Q: What surface does the binder, a nanobody, cover on this target, a TfoX/Sxy family protein from Acuticoccus?

A: It covers a patch of strands and loops, including an arginine-rich stretch near the end of the chain. Every structure and outcome here is computed, and none comes from measurement.

Q: The target sequence, possibly one domain of the protein, is: MTEADVRELFAPVTPVTVRRMFGGLGVYGEAGIFALVAHGELFMKVDGETRDAFEAAGSTPFVYDGSGKTVTMPYMRLPAEAFDDEERLVAFTRLALAAAARAPARPRRSARGAR

The starting nanobody is: QVQLVESGGGSVQAGGSLRLSCAASGTTLSDWLVGWFRQAPGKEREGVAALISLTDKTYYADSVKGRFTVSLDNAKNTVYLQMNSLKPEDTALYYCAAVSAEEMDGMEEEAFDYWGQGTQVTVSA

Predicted starting complex, target first:
């Protein structure tokens, strides 16, 4: 999934900014990152209020695993139905945007900043 | 408290190699996500390589895959970026960045809490 694919997908839904990140893309809305592309797949930000909706649609979390350890990220795969159903895409996107908006302010800045 | 200090930058001819170091103090990187970013003049900062220390998973930008290797020396609490087959387009200010695995919620630039000051790499044709 390319940057152009991401822009095309979200064009009828919400304004997005796409930025490169390690091996993938970050997708940003008004409140910050709400989705990412990793391994060619699109993952939507979730939290405790929204995770169940993604699970009910058959989604799975984005994880990093290796050496017998797993790091589970607060993102879940966009359900396949959303690629062919704009109303479902809008619904899942609104959940991700809400999760991004509820995410805590970033108090973990170093003295040097992120630039 | 947590500090990251990059070193090992310099000037090299195309085809050459450099090894960057990122020494950490105030924490132990064994349970951290560590990333290398770079910024060329007039361009946005981009991710180059990352290591999730806990899982030993590594990630690379397509432009450096096969040429760069990220690694951690736990005893020295230092992350390395081995850069081989360097090209003029690798010229940039290289930054080390890190976040604890507990605080990790992405791999985008904004997900990293701590940043070093950067070390310059210049590759001449």
């Amino acid at each position: 999934m390319t940057e152009a694919d991401v822009r095309e997908l979200f064009a009828p839904v919400t304004p997005v900014t796409v930025r490169r990140m390690f091996g993938g893309l970050g997708v940003y809305g008004e409140a910050g990152i709400f989705a990412l592309v990793a391994h060619g797949e699109l993952f939507m930000k979730v939290d405790g209020e929204t995770r169940d909706a993604f699970e009910a649609a058959g989604s799975t979390p984005f994880v990093y695993d290796g050496s017998g350890k797993t790091v589970t990220m607060p993102y879940m795969r966009l359900p396949a139905e959303a690629f062919d159903d704009e109303e479902r895409l809008v619904a899942f996107t609104r959940l991700a945007l809400a999760a991004a908006a509820r995410a805590p302010a970033r108090p973990r800045r170093s003295a040097r900043g992120a630039r | 408290q947590v500090q990251l200090v990059e070193s090992g930058g310099g000037s090299v001819q195309a085809g050459g190699s450099l090894r960057l170091s990122c020494a950490a103090s105030g924490t132990t990187l064994s349970d951290w996500l560590v990333g290398w970013f770079r910024q060329a003049p007039g361009k946005e900062r981009e991710g180059v390589a990352a290591l999730i220390s806990l899982t030993d998973k590594t990630y690379y930008a397509d432009s450096v895959k096969g040429r760069f290797t990220v690694s951690l020396d736990n005893a020295k609490n230092t992350v390395y970026l081995q850069m081989n087959s360097l090209k003029p387009e690798d010229t940039a200010l290289y930054y080390c960045a890190a976040v604890s695995a507990e605080e990790m919620d992405g791999m985008e630039e904004e997900a990293f809490d701590y940043w070093g000051q950067g070390t310059q790499v210049t590759v001449s044709a």

How are they numbered, and what is each variant compared with?

A: Numbering runs straight along each chain, with no antibody scheme. Each variant is made from, and judged against, the best design so far, called the parent. Swaps are always in the binder.

Q: Take p.Gly35Arg in CDR1. The starting design has no reliable placement, so Gly35 has no known partners. How should this variant rank against the parent?

A: Below it, by prediction. The placement stays uncertain, so contacts offer no explanation, though arginine may be too bulky for a glycine's spot.

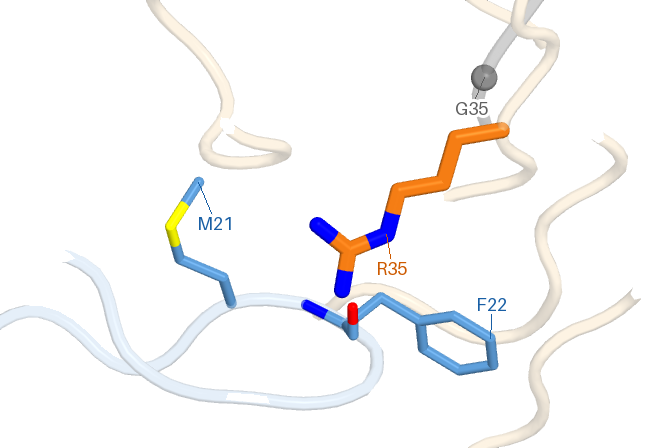
The p.Gly35Arg swap near target Met21 and Phe22, with the old side chain gray, the new one orange and target residues blue. Throughout, dashed lines are the polar contacts of just the one model drawn; the description keeps to bonds found in a majority of the models.

Q: In CDR2, p.Leu54Gly removes a side chain whose partners are likewise unknown. True or false: the variant is expected to bind less well than the parent.

A: False; it is expected to bind about as well. With neither design docked convincingly, this says little about leucine's role.

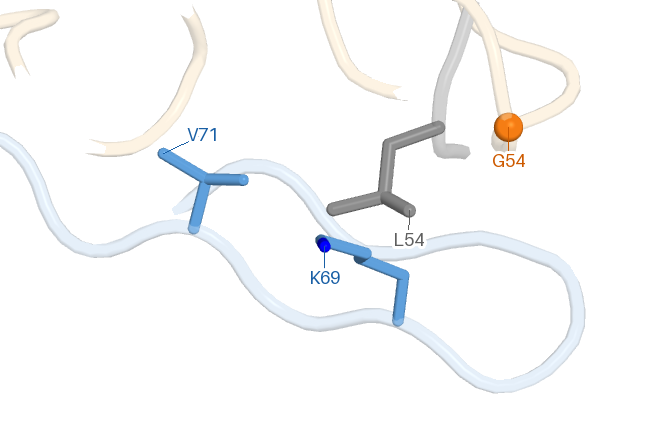
The p.Leu54Gly swap with target Lys69 and Val71.

Q: Phe112 in CDR3 has no established contacts either. Would p.Phe112Arg help or hurt?

A: Hurt, in the prediction. No dependable pose emerges. Trading an aromatic ring for a positive charge may be a poor fit for a target already rich in arginine.

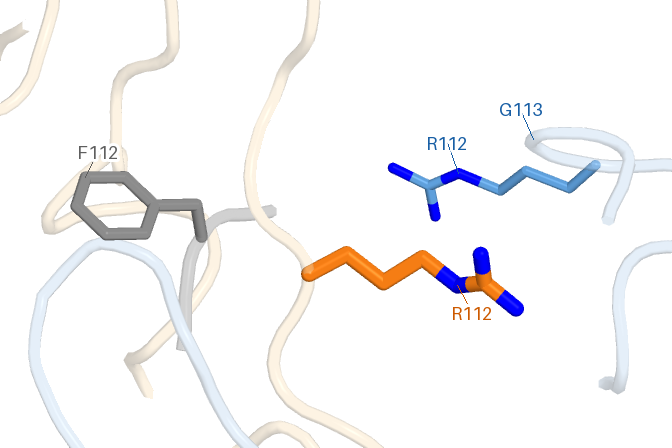
The p.Phe112Arg swap with target Arg112 and Gly113, the old binder laid onto the new pose.

Q: Does p.Glu103Tyr, at another CDR3 position with no assigned partner, favor binding or disfavor it?

A: Neither, the prediction suggests. The ring leaves the docking as unresolved as the acid does, and the starting design remains the parent.

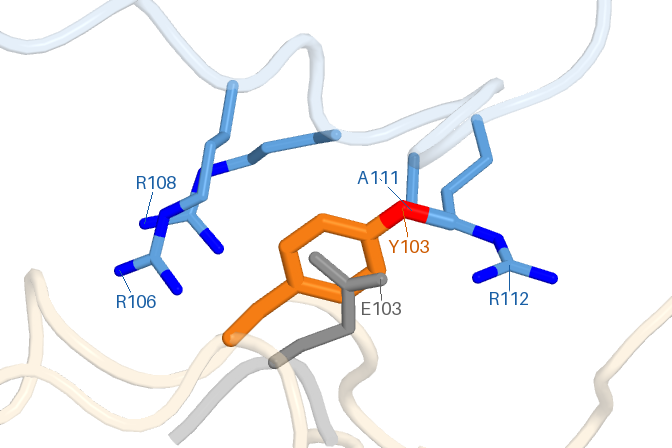
The p.Glu103Tyr swap with target Arg106, Arg108, Ala111 and Arg112.

Q: Asp113, also in CDR3, has no identifiable contacts. Where should p.Asp113Asn rank?

A: Above the parent in predicted binding, so it becomes the new parent. A credible pose appears, with the backbone of Asn113 hydrogen-bonded to target Ser110. Simple attraction would favor an acid near so many arginines, so losing the charge may instead help the loop take a suitable shape.

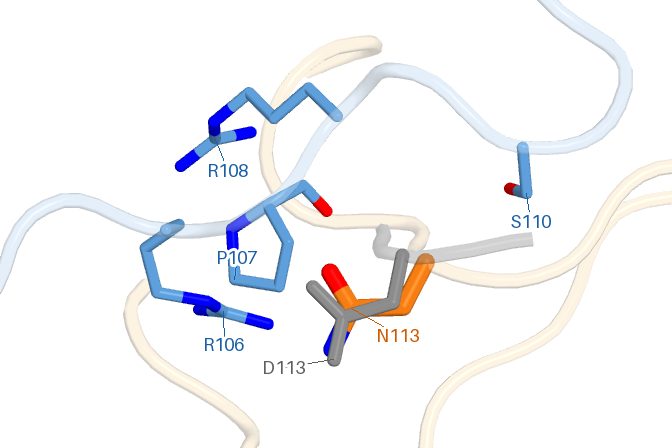
The p.Asp113Asn swap with target Arg106, Pro107, Arg108 and Ser110.

Q: In CDR2, p.Ile52Tyr and p.Leu54Thr come together. Ile52 rests against target Tyr64, and Leu54 against target Lys69. True or false: the pair weakens predicted binding.

A: True, it is modelled to bind less well, and the pose becomes uncertain. Tyrosine may crowd the site, or threonine may offer too little nonpolar surface, but the effects cannot be separated.

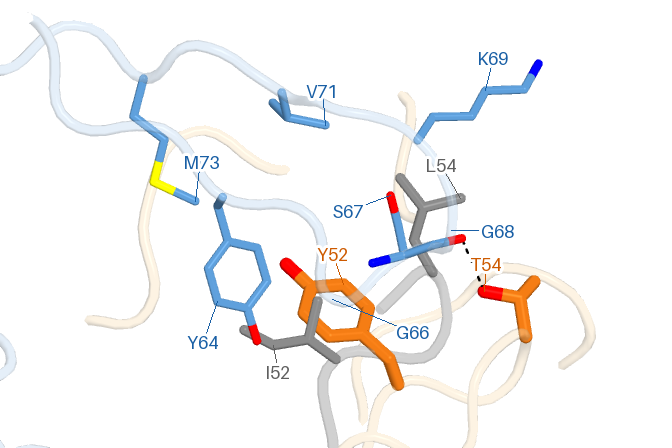
The p.Ile52Tyr and p.Leu54Thr swaps with target Tyr64, Gly66, Ser67, Gly68, Lys69, Val71 and Met73.

Q: Glu108 in CDR3 lies against target Met21 and Tyr28. Would p.Glu108Lys help or hurt the interaction?

A: It is predicted to hurt badly, and the binder no longer docks reliably. The reversal probably brings a positive charge too near the target's arginines.

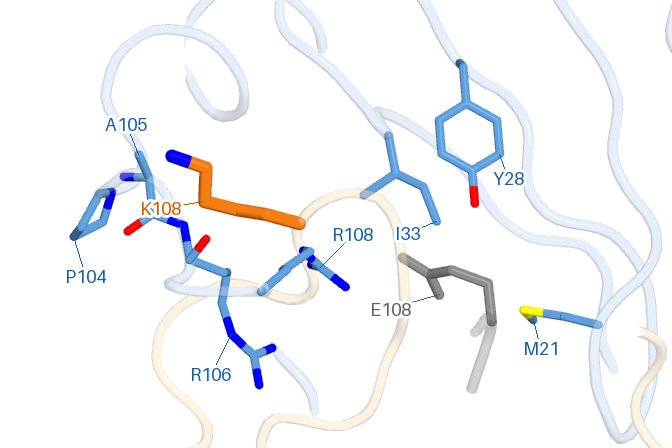
The p.Glu108Lys variant laid onto the earlier design's pose, with target Met21, Tyr28, Ile33, Pro104, Ala105, Arg106 and Arg108.

Q: Now p.Met104Ile is paired with p.Glu108Gln. Met104 in CDR3 touches target Tyr64 and Met73, while Glu108 touches target Met21 and Tyr28. Does the pair favor binding or disfavor it?

A: Neither, as computed, and the parent stays. Ile104 retains only Met73, and Gln108 moves to target Ile33. Binder Asn113 gains a backbone-to-backbone hydrogen bond with target Arg109, while binder Tyr59 leaves target Gly23 and binder Phe112 leaves target Phe22. Gains and losses may cancel. In this pairing at least, position 108 tolerates a neutral side chain.

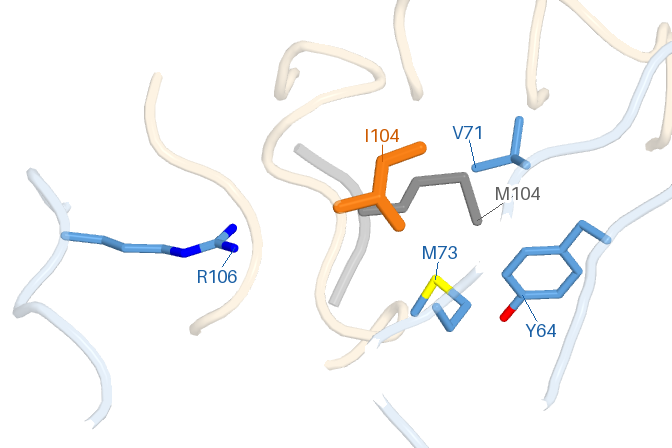
The p.Met104Ile swap with target Tyr64, Val71, Met73 and Arg106.

Q: Lys57 in CDR2 leans on target Tyr64. How should p.Lys57Ala rank against the parent?

A: Lower in predicted binding, with no trustworthy pose. Lysine's long hydrocarbon stem can lie along an aromatic ring, and alanine is probably too short to do so.

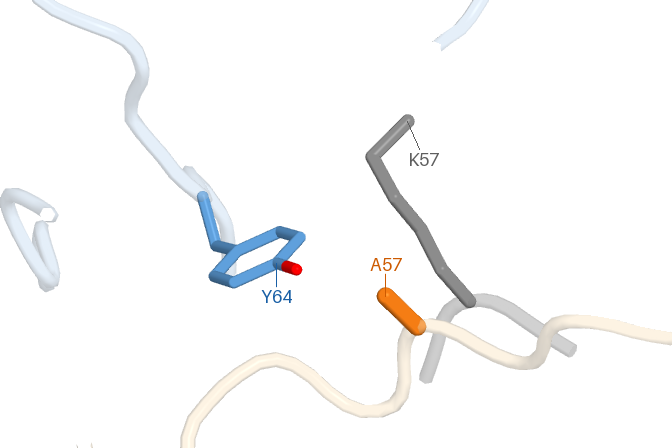
The p.Lys57Ala swap with target Tyr64.

Q: Met107 in CDR3 meets target Phe22 and Tyr64. True or false: p.Met107Leu lowers the expected affinity.

A: False; it is expected to bind about as well, and the parent is unchanged. Leucine reaches both rings, suggesting that either medium-sized hydrophobic residue serves. Binder Asp105 now bonds to target Tyr75 through its backbone instead of its side chain, and binder Gln117 picks up target Arg112.

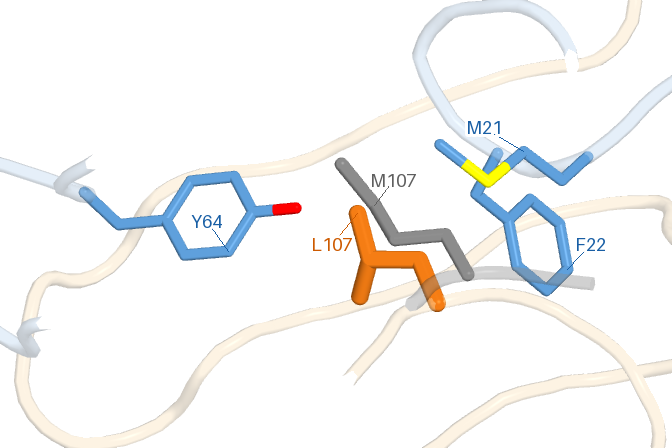
The p.Met107Leu swap with target Met21, Phe22 and Tyr64.

Q: Ala111 in CDR3 just grazes target Arg106. Would p.Ala111Trp help or hurt?

A: Hurt, by a large predicted margin, and the docking becomes unreliable. A light contact need not mean spare room, and the large indole ring probably cannot fit without displacing the loop.

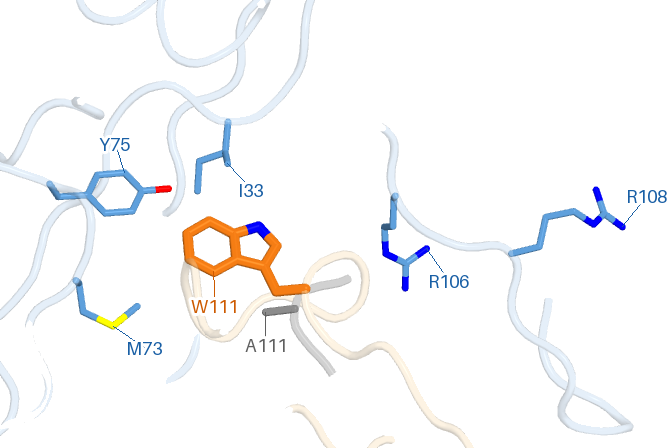
The p.Ala111Trp swap with target Ile33, Met73, Tyr75, Arg106 and Arg108.

Q: Binder Glu103 only brushes target Arg106 in this parent. Does p.Glu103Asp favor binding or disfavor it?

A: Neither, according to the prediction, so it is not kept. The shorter acid has no persistent contact with the target, but there seems to be little to lose here.

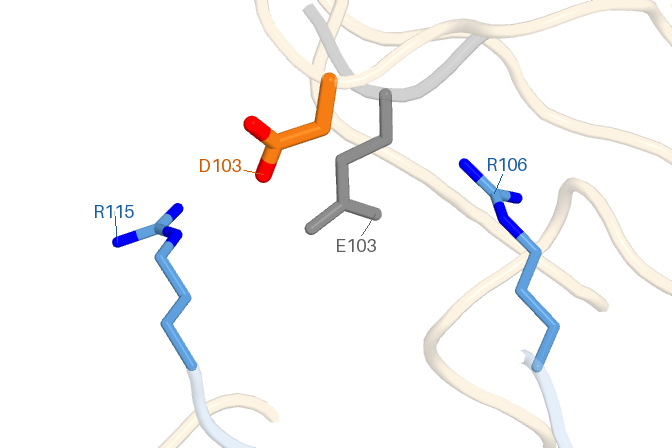
The p.Glu103Asp swap with target Arg106 and Arg115.

Q: Glu110 in CDR3 forms a salt bridge with target Arg19. Where should p.Glu110Pro rank?

A: Below the parent in modelled binding, without a settled pose. Proline removes the charge and also restricts the backbone, and either could be responsible.

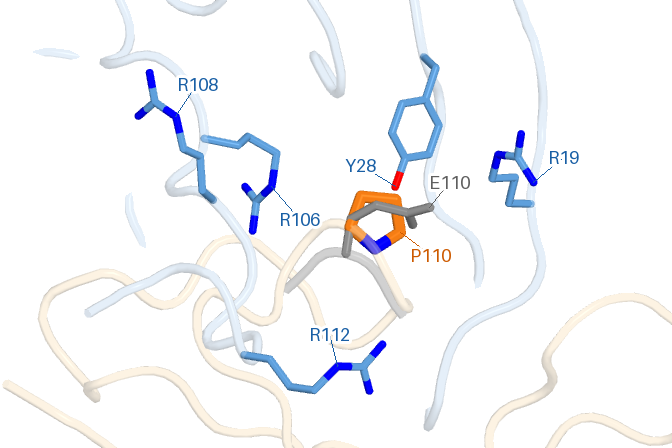
The p.Glu110Pro swap with target Arg19, Tyr28, Arg106, Arg108 and Arg112.

Q: Consider p.Thr55Ile with p.Asn113Leu. Thr55 in CDR2 sits against target Asp65 and Gly66, and the Asn113 backbone bonds to target Ser110. True or false: this variant is expected to bind less well than the parent.

A: False; it is expected to bind far better, and both swaps carry forward. Ile55 keeps those neighbors, adds target Tyr64 and Lys69, and makes a backbone hydrogen bond to target Ser67. Leu113 gives up Ser110 and lies against target Arg106. Both plausibly bury more nonpolar surface, since even lysine and arginine have greasy stems, but neither swap can be credited alone.

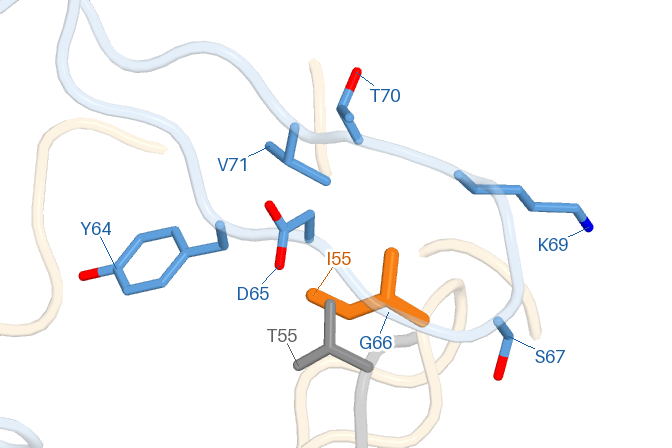
The p.Thr55Ile swap with target Tyr64, Asp65, Gly66, Ser67, Lys69, Thr70 and Val71.

Q: Ile55 now nestles against target Tyr64, Asp65, Gly66 and Lys69, with its backbone bonded to Ser67. Would p.Ile55Tyr help or hurt?

A: It hurts greatly in the prediction. Tyr55 reaches target Val71 but loses Tyr64 and the Ser67 bond, and the pose shifts. Binder Tyr59, Asp105 and Ala111 lose their respective links to target Gly23, Tyr75 and Arg106. Binder Glu103 gains a salt bridge with target Arg109 and Asp105 meets target Pro74, while binder Arg45 nears the like-charged target Arg108. The ring seems too large for a spot that suits isoleucine.

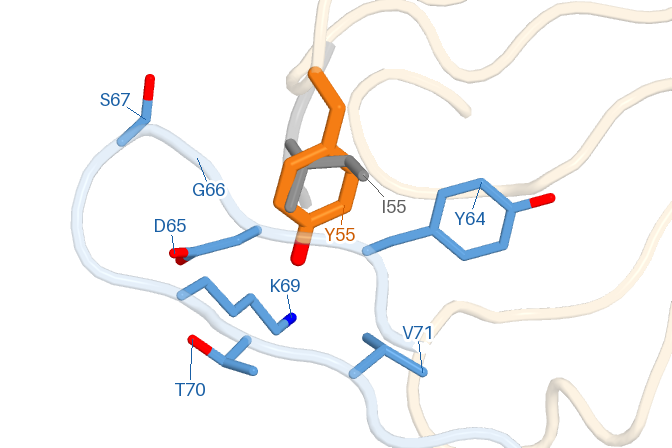
The p.Ile55Tyr swap with target Tyr64, Asp65, Gly66, Ser67, Lys69, Thr70 and Val71.

Q: Asp105 in CDR3 has a salt bridge with target Lys45 and a hydrogen bond to target Tyr75. Does p.Asp105Thr favor binding or disfavor it?

A: It strongly favors predicted binding and gives the new parent. The pose shifts, and Thr105 exchanges those bonds for close contact with target Pro74 and Arg106, plus a hydrogen bond to Arg106. Threonine's methyl and hydroxyl may suit this mixed surface better than an acid that is costly to strip of water. The gain comes despite framework Arg45 of the binder approaching target Arg108.

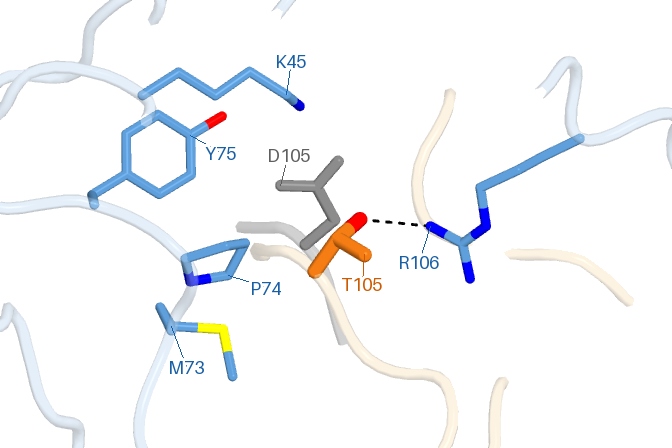
The p.Asp105Thr swap with target Lys45, Met73, Pro74, Tyr75 and Arg106.

Q: Next, p.Tyr59Trp comes with p.Glu103Tyr. Tyr59 in CDR2 covers target Phe22, Gly23 and Tyr64. Glu103 now has a backbone hydrogen bond to target Arg106 and a salt bridge with target Arg109. How should the variant rank?

A: Far below the parent, by prediction. Trp59 loses Gly23, and Tyr103 keeps the backbone bond but loses the salt bridge. Binder Ile52 leaves target Tyr64 and binder Ile55 loses its bond to target Ser67. Binder Leu113 gains target Pro107 and the like-charged arginines separate, apparently without compensating. Either swap could be responsible, since the earlier neutral result for p.Glu103Tyr comes from a parent with no established salt bridge.

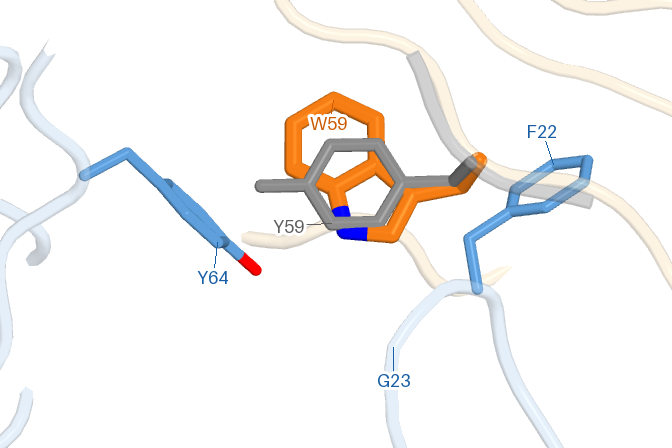
The p.Tyr59Trp swap with target Phe22, Gly23 and Tyr64.

Q: Binder Glu110 pairs with target Arg19 and now also hydrogen-bonds to target Tyr28. True or false: p.Glu110Asp reduces predicted binding.

A: False; it is predicted to bind about as well, and the parent stays. Asp110 loses both partners but forms a salt bridge with target Arg108. Given the proline result, the position may need an acid or a flexible backbone more than one particular partner.

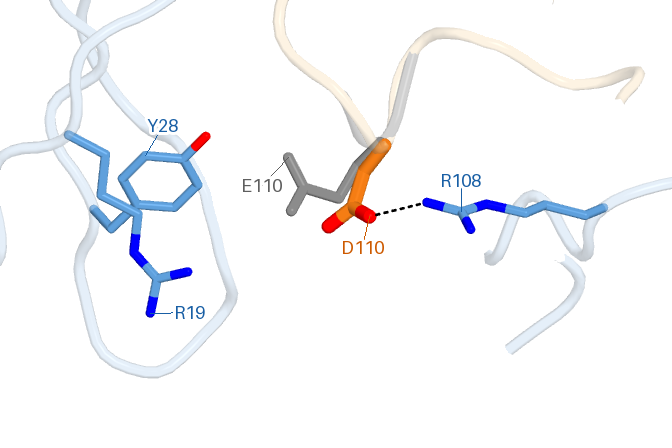
The p.Glu110Asp swap with target Arg19, Tyr28 and Arg108.

Q: Which design is best overall?

A: The one carrying p.Thr55Ile, p.Asp105Thr and p.Asp113Leu, the last reached by way of asparagine. It has a well-defined modelled interface and is predicted to bind far better than the starting design.

Its sequence is: QVQLVESGGGSVQAGGSLRLSCAASGTTLSDWLVGWFRQAPGKEREGVAALISLIDKTYYADSVKGRFTVSLDNAKNTVYLQMNSLKPEDTALYYCAAVSAEEMTGMEEEAFLYWGQGTQVTVSA

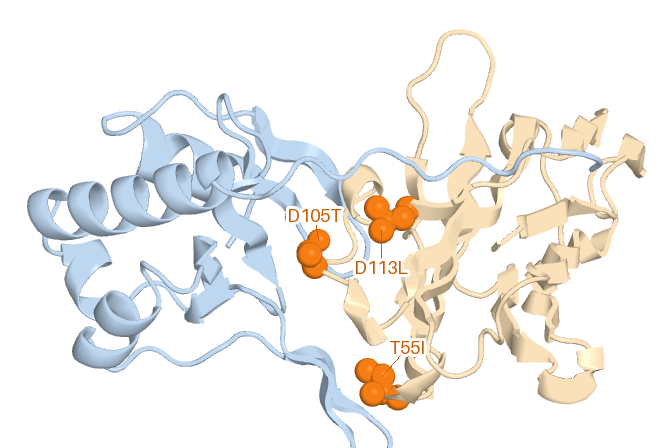
The whole final complex, with the target pale blue, the binder pale orange and side chains that differ from the start as orange spheres.

Q: So what does this target want from a binder?

A: The predictions favor close nonpolar cover for target Phe22 and Tyr64. Binder Phe37, Ala50 and Phe112 meet Phe22; Ile52, Ile55 and Met104 meet Tyr64; and Tyr59 and Met107 meet both, with leucine an acceptable alternative at 107. Along the neighboring target loop, they favor compact, hydrophobic isoleucine at binder position 55 and a long side chain at 57, where lysine bonds to the backbone of target Asp65.

Against the target's arginines, they favor a mixture. Uncharged binder Thr105 and Leu113 lie along target Arg106, while binder Glu103, Glu109 and Glu110 pair with target Arg109, Arg108 and Arg19 respectively. Either acid serves at 110.

They disfavor new positive charges at binder positions 35, 108 and 112, bulky rings at 55 and 111, alanine at 57 and proline at 110. Larger rings at 52 and 59 are suspect, though seen only in paired swaps. Even an existing salt bridge can be worth giving up, as at 105, when a neutral side chain is predicted to fit better.